Student: Which surface of the bacterial endoribonuclease YoeB does this nanobody cover? Here are the sequences.

Target: MNKIFSDVAWQHYLYWQSEDKKILKKVNELLRDIDRNGNEGLGKPEPLKNELSGYWSRRITDVHRLIYSIDNDNIYIASCRGHY

Starting binder: EVQLVESGGGVVQPGGSLRLSCAASGFTFPIYPMYWYRQAAGIERELIAYIGVDGSTKYVDSVKGRFTISRDNSENTMYLQMNSLRAEDTGLYYCARTDVLDLLSGGSPDDFDHWGQGTLVTVSS

Here is the predicted structure of the unmutated complex.
């Protein structure tokens, strides 16, 4: 699936690339798992609600989450830094 | 540059129908929840409907059953189908986008970072 980052999510990804490559590796692992398994699998996938319906959360660490949505062809990454 | 352009407003008789469009550009439209607001003269903007990234919808009671929000992510466009129009539906209609991170951080859904210029709907009595 294509990986489509929001501007903010891309800044988060670049931040991890420069500041903490272990977290970057975890983000990449979660993205591969989403590609294989959709909204099930690693990182305790949880759906978001209300205005954020259609978004899912996976744990990167205790304090960071990967927030994403999928359609048939794409993974849309809304955020990969911070806890919500 | 983020742009939202509303169109489809006009003058219509009570009981009539209009379809509004919101053309989006300069951002990844499919990852944003989208909103319709309206503003009658002399009052604050009011939320009338939103549509989530999964196509789920919510409406305020005053338009429920008469208005239908939809989106076409392949065309980067949101729509508002308005049926059974009433005089109180007269106003300037705006589409809006909010920052997803603001919603995630517990921010107000009313804290929108981008608005269109609006399209005028007049229901003549």
């Amino acid at each position: 699936m294509n990986k489509i980052f929001s501007d903010v999510a891309w800044q988060h990804y670049l931040y991890w690339q420069s500041e903490d490559k272990k977290i970057l590796k975890k983000v990449n692992e979660l993205l591969r798992d989403i590609d294989r398994n959709g909204n099930e699998g690693l990182g305790k996938p949880e759906p978001l609600k209300n205005e954020l319906s259609g978004y899912w959360s996976r744990r990167i660490t205790d304090v960071h989450r990967l927030i994403y949505s999928i359609d048939n062809d794409n993974i849309y990454i809304a955020s990969c830094r911070g806890h919500y | 540059e983020v742009q939202l352009v509303e169109s489809g407003g006009g003058v219509v008789q009570p009981g009539g129908s209009l379809r509004l469009s919101c053309a989006a550009s300069g951002f990844t439209f499919p990852i944003y929840p989208m909103y319709w607001y309206r503003q009658a003269a002399g009052i604050e903007r009011e939320l009338i409907a939103y549509i989530g990234v999964d196509g789920s919808t919510k409406y305020v009671d005053s338009v429920k059953g008469r208005f239908t929000i939809s989106r076409d992510n392949s065309e980067n466009t949101m729509y508002l189908q308005m049926n059974s129009l009433r005089a109180e539906d007269t106003g300037l209609y705006y589409c809006a986008r909010t920052d997803v991170l603001d919603l995630l951080s517990g921010g107000s859904p009313d804290d929108f970072d981008h608005w269109g210029q609006g399209t005028l709907v007049t229901v003549s009595s």

Tutor: It covers a largely hydrophobic face of strands, including target Ile67, Tyr76 and Ala78, and the loop from Leu48 to Tyr55. The binder's CDR1 loop reaches target Tyr76, CDR2 follows target Ser53 to Tyr55, and CDR3 meets target Val8, Leu52 and Tyr84. Numbering is sequential along each chain, with no antibody scheme. All structures and binding effects here are computed, not measured.

Student: Call the best design so far the template. Is I31F an upgrade over it?

Tutor: Yes, a large predicted upgrade. In CDR1, Ile31 rests against target Ser6 and Tyr76. Phe31 keeps those contacts and a backbone hydrogen bond to target Tyr55, and adds target Ile4, Phe5 and Ile77. The broad ring probably covers these strands more fully. This candidate becomes the template.

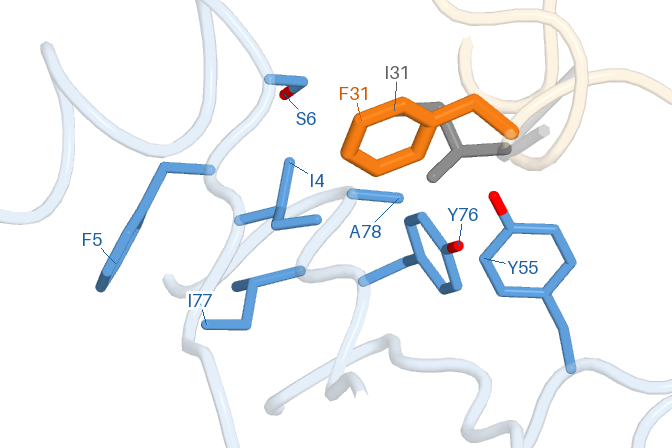
I31F, with the old side chain gray, the new one orange, and target residues including Ile4, Phe5, Ser6 and Tyr76 blue. Only one of the repeated predictions is pictured each time, with dashes for its possible hydrogen bonds; a bond that most other predictions lack is treated as absent in the text.

Student: What happens to binding with S105R?

Tutor: Predicted binding increases. Ser105 in CDR3 only grazes target Tyr84, whereas Arg105 lies against it, plausibly because a long, cationic side chain suits an aromatic ring. Binder Phe31 also gains target Ala78, though binder Tyr35 loses a hydrogen bond to target Glu51. The mutation is kept.

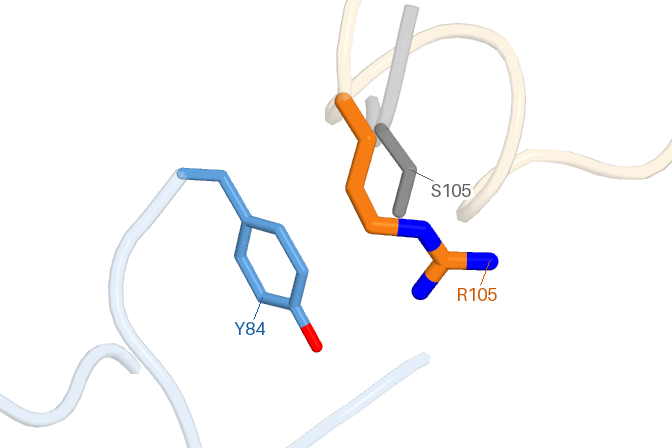
S105R beside target Tyr84.

Student: Up, down or flat after Y50D+L101F?

Tutor: Far down, in the prediction. Tyr50 in CDR2 lies against target Asn50 and Glu51, while the shorter Asp50 makes no lasting contact and may be repelled by the glutamate. In CDR3, Phe101 keeps target Val8 but trades Tyr84 for Ser6 and Ala78. Either mutation could be responsible, and neither is kept.

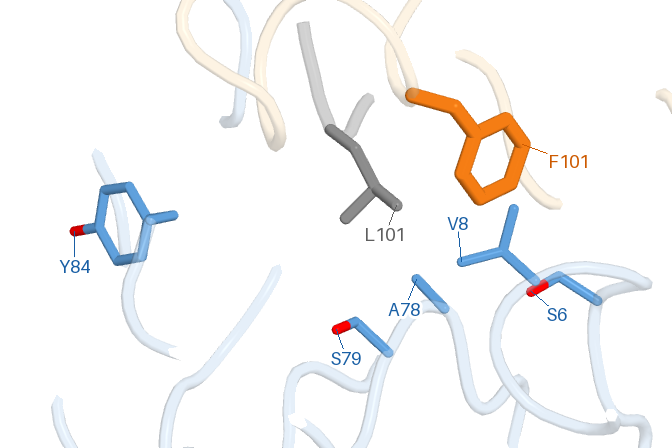
L101F with target Ser6, Val8, Ala78 and Tyr84.

Student: Does T28V+D54Y improve on the template?

Tutor: No, it is a large computed downgrade. Val28 in CDR1 makes fuller contact with target Tyr76 than threonine does. In CDR2, however, Asp54 hydrogen-bonds to target Ser53 and the Gly54 backbone, while Tyr54 merely brushes that loop. Those lost bonds are the likelier cause, though the mutations come together.

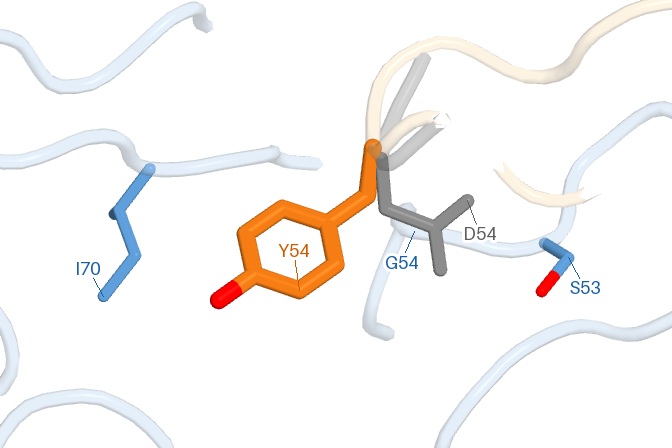
D54Y with target Ser53, Gly54 and Ile70.

Student: Suppose V53L+L101K goes in. How does binding respond?

Tutor: It is predicted to fall sharply. In CDR2, Leu53 keeps target Tyr55 but loses valine's contact with target Gly54 and its backbone bond to target Ser53. Lys101 keeps target Val8 but loses Tyr84, and puts a charge beside a hydrophobic patch. Both may contribute, and the template stands.

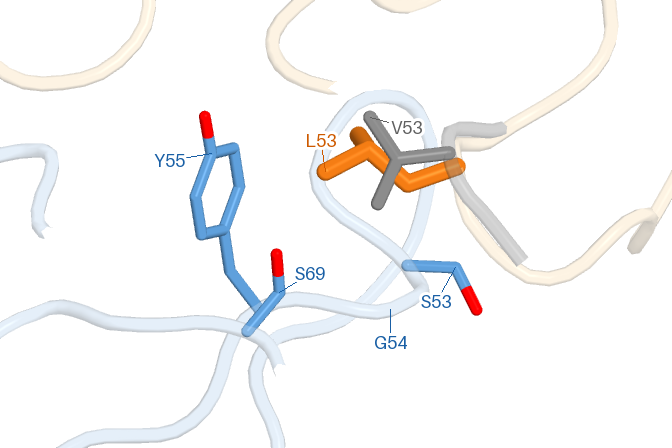
V53L with target Ser53, Gly54 and Tyr55.

Student: Which way does L104T move binding?

Tutor: Steeply down, as modelled. Leu104 in CDR3 nestles among target Leu52, Ile67 and Tyr84. Threonine, shorter and more polar, holds none of them, and binder Leu101 and Arg105 lose target Tyr84 too. This suggests that the leucine anchors its stretch of the loop.

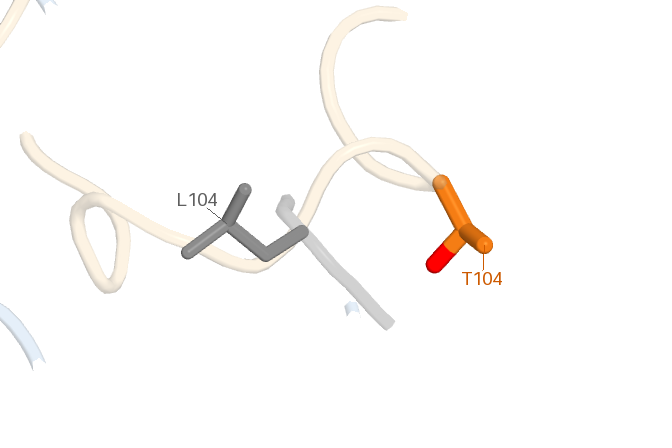
L104T, with the old binder laid onto the new pose.

Student: Is D54T an upgrade?

Tutor: No, a predicted downgrade. Thr54 still touches target Gly54 but lacks aspartate's hydrogen bonds, and binder Val53 loses its backbone bond to target Ser53. A carboxylate seems better placed than a hydroxyl to accept hydrogen bonds from this loop, so Asp54 stays.

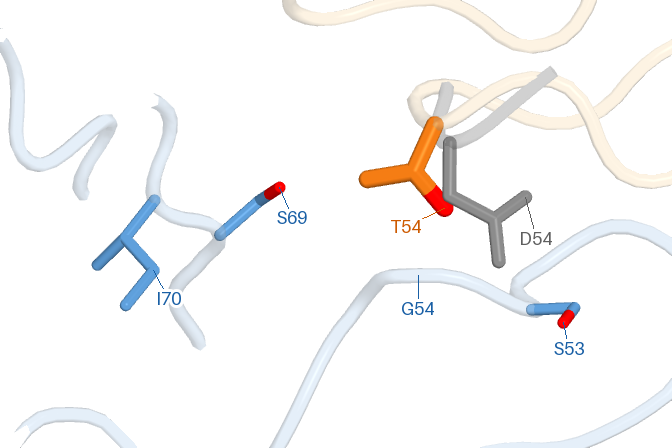
D54T with target Ser53, Gly54, Ser69 and Ile70.

Student: What does P30R+G52A do to binding?

Tutor: Computed binding increases. In CDR1, Arg30 keeps proline's contact with target Tyr76 and adds hydrogen bonds to target Ser69 and the Ile70 backbone. In CDR2, Ala52 settles against target Ser53, which glycine hardly reaches, although binder Val53 loses its backbone bond there. The credit cannot be divided, and both mutations enter the template.

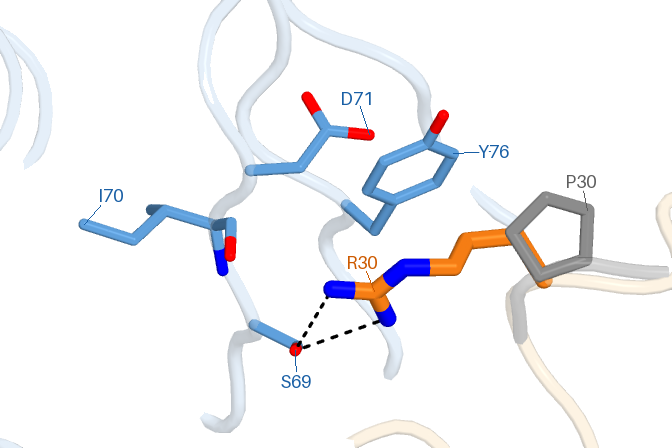
P30R with target Ser69, Ile70, Asp71 and Tyr76.

Student: Up, down or flat with Y35I+L103V?

Tutor: Down, by prediction. Binder Tyr35 leans on target Glu51, whereas Ile35 has no stable contact. In CDR3, Val103 touches target Leu52 as leucine does. Shorter reach at position 35 may explain the loss, but the valine could share the blame. Neither is carried forward.

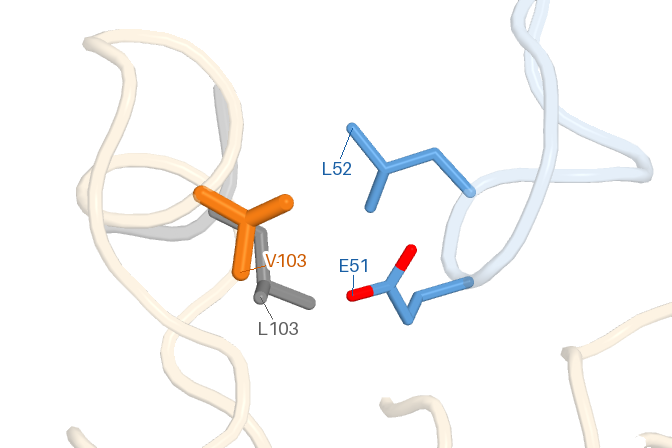
L103V with target Glu51 and Leu52.

Student: Is V100A+L104V a step up from the template?

Tutor: No, it is expected to be a large step down. In CDR3, Val100 skims target Leu52, Tyr55 and Ala78, and alanine loses even that. Val104 gives up leucine's hydrophobic contacts and only grazes target His83, while binder Arg105 loses target Tyr84. Shrinking both side chains probably leaves this patch underfilled.

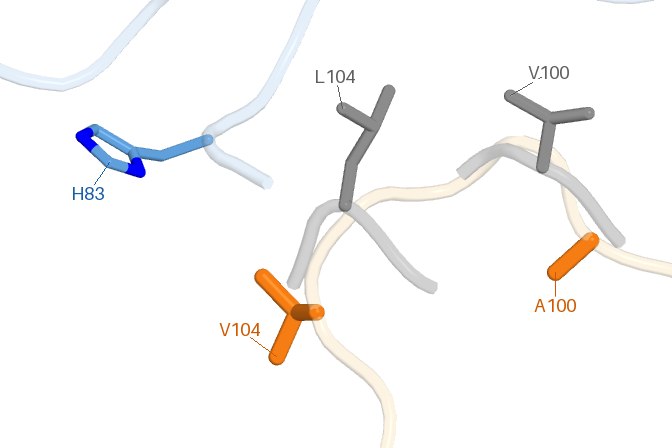
V100A+L104V near target His83, with the old binder laid onto the new pose.

Student: What happens if D54R+S56D is introduced?

Tutor: Predicted binding decreases greatly. Arg54 touches target Gly54 without aspartate's hydrogen bonds, while Asp56, also in CDR2, bonds to target Ser53 as serine does. Binder Arg30 loses its bonds to target Ser69 and Ile70 as well. A carboxylate at 56 apparently cannot make up for the change at 54, though neither mutation is isolated.

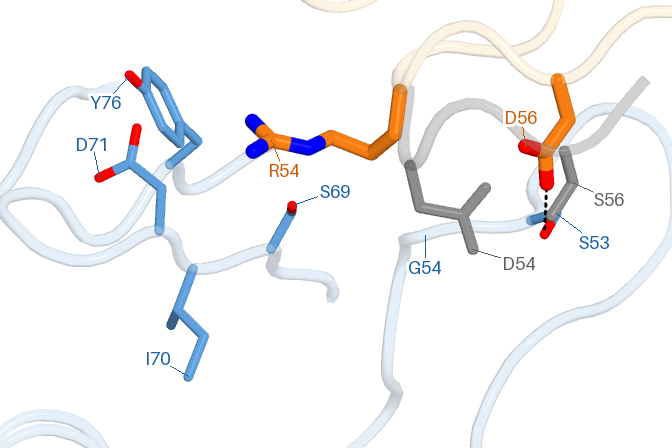
D54R+S56D with target residues including Ser53, Gly54, Ser69 and Ile70.

Student: And V100L+L104V: up, down or flat?

Tutor: About flat, as computed. Leu100 reaches target Ala78 more fully than valine does. Val104 loses target Tyr84 but this time holds Leu52 and Ile67, and binder Arg105 gains a hydrogen bond to the target's Arg81 backbone. The larger residue at 100 may offset the smaller one at 104. The template is unchanged.

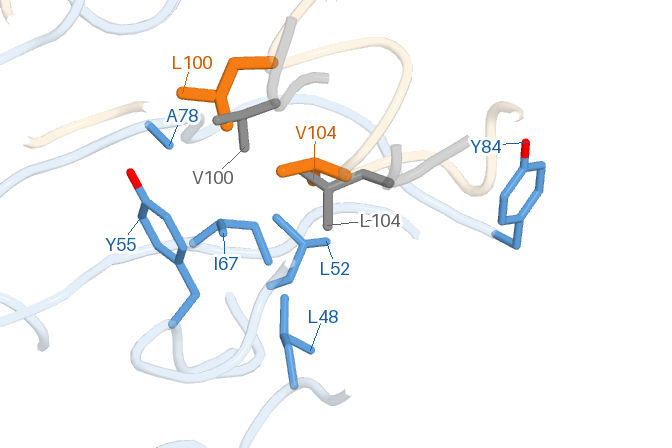
V100L+L104V with target Leu52, Ile67, Ala78 and Tyr84.

Student: Would R30W be an upgrade?

Tutor: No, a modelled downgrade. Trp30 still lies against target Tyr76, but arginine's hydrogen bonds to target Ser69 and the Ile70 backbone disappear. Arginine's flexible reach and polar tip seem to offer something that aromatic bulk does not.

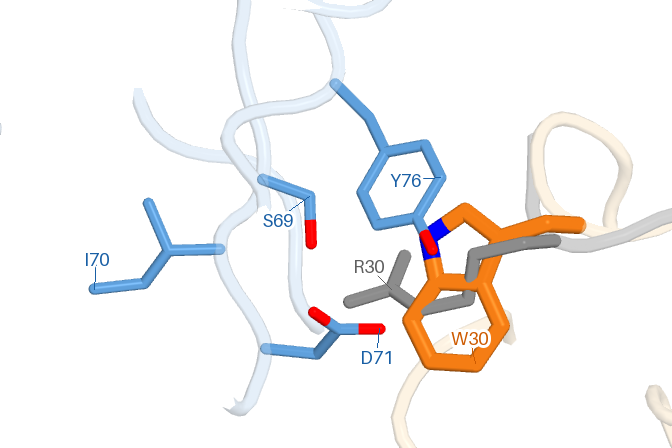
R30W with target Ser69, Ile70 and Tyr76.

Student: How does binding change with F29L?

Tutor: It is predicted to decrease. Neither residue at this CDR1 position keeps a contact with the target, so direct contacts do not explain it. Binder Arg30 and Ser56 lose hydrogen bonds to target Ile70 and Ser53 respectively, so perhaps Phe29 supports the loops from within. It stays.

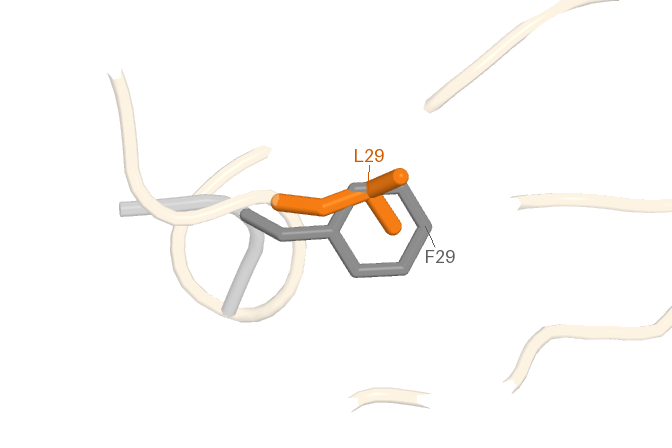
F29L in the binder, with no target residue close enough to be drawn.

Student: Which direction after V53P?

Tutor: Far down, in the model. Pro53 keeps target Tyr55 but loses Gly54, and the binder shifts. Binder Thr28 gains hydrogen bonds to target Asp7, but binder Arg30 loses its own and binder Ala52 leaves target Ser53. Proline's rigid ring and missing amide hydrogen may distort CDR2.

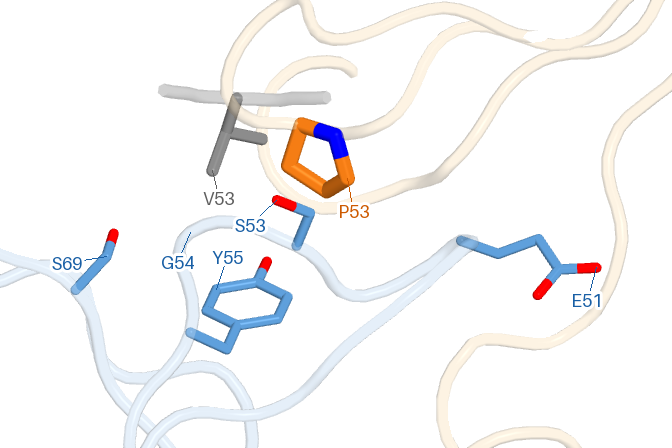
V53P with target Ser53, Gly54 and Tyr55.

Student: Does Y50H+L104G beat the template?

Tutor: No, it is a large predicted downgrade. His50 keeps target Glu51 but loses Asn50, and Gly104 has no side chain to offer target Leu52, Ile67 and Tyr84. The binder shifts, losing Arg30's hydrogen bonds. The result with L104T points toward the glycine, though the histidine may contribute.

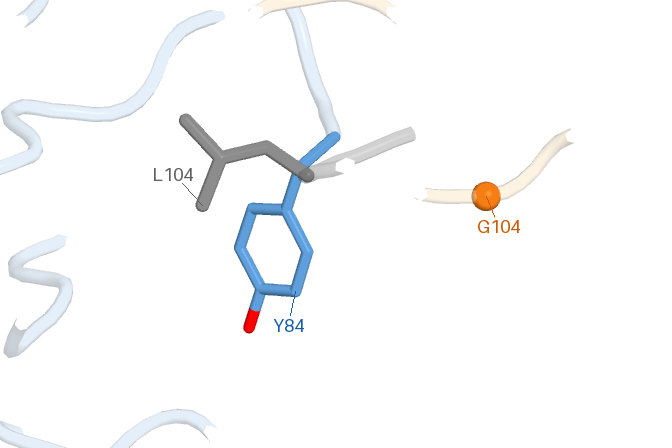
L104G near target Tyr84, with the old binder laid onto the new pose.

Student: What becomes of binding with F31Y+A52G?

Tutor: Computed binding drops sharply. Tyr31 adds hydrogen bonds to the backbone of target Ile4 and Ser6, yet loses phenylalanine's contacts with target Phe5, Ile77 and Ala78. Gly52 gives up alanine's close contact with target Ser53. The new bonds apparently do not repay the lost packing, but the two mutations cannot be judged separately.

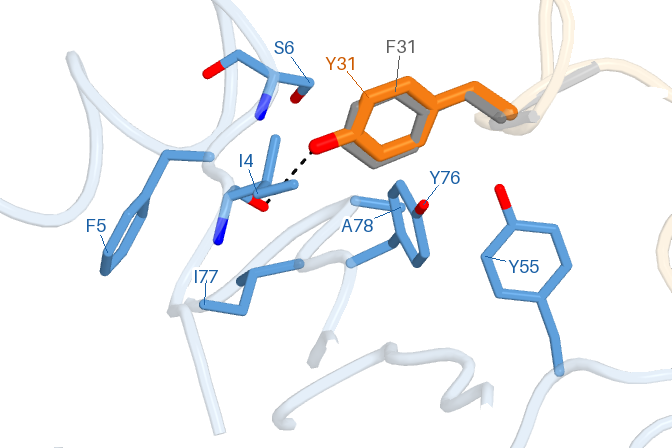
F31Y with target Ile4, Phe5, Ser6, Ile77 and Ala78.

Student: Which candidate is best overall?

Tutor: The one carrying P30R+I31F+G52A+S105R. It is predicted to bind far better than the start, with a confidently modelled interface.

Its sequence is: EVQLVESGGGVVQPGGSLRLSCAASGFTFRFYPMYWYRQAAGIERELIAYIAVDGSTKYVDSVKGRFTISRDNSENTMYLQMNSLRAEDTGLYYCARTDVLDLLRGGSPDDFDHWGQGTLVTVSS

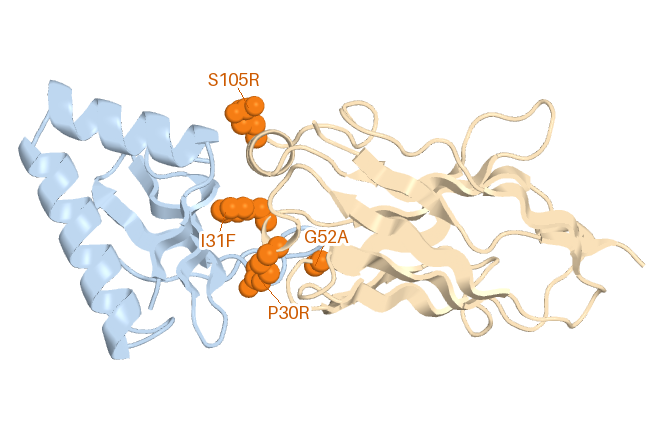
The whole final complex, with the target pale blue, the binder pale orange, and side chains that differ from the start as orange spheres.

Student: So what does this target want from a binder?

Tutor: In CDR1, the predictions favor phenylalanine at 31, spread across the target's strands, and arginine at 30, reaching target Ser69 and Ile70. In CDR2, they favor compact Ala52 and Val53 against the target loop, with Asp54 hydrogen-bonding to target Ser53 and Gly54. Binder Tyr35 and Tyr50 flank target Glu51, although their replacements appear only in pairs. In CDR3, they favor hydrophobic bulk over target Leu52 and Ile67, from Leu104 or about equally from Leu100 with Val104, plus Arg105 against target Tyr84.

They disfavor a small or polar residue at 104 without compensating bulk, proline at 53, and replacements that give up the hydrogen bonds of binder Asp54 or Arg30. They also caution against trading packing for new hydrogen bonds, or treating binder Phe29 as dispensable because it makes no lasting contact with the target.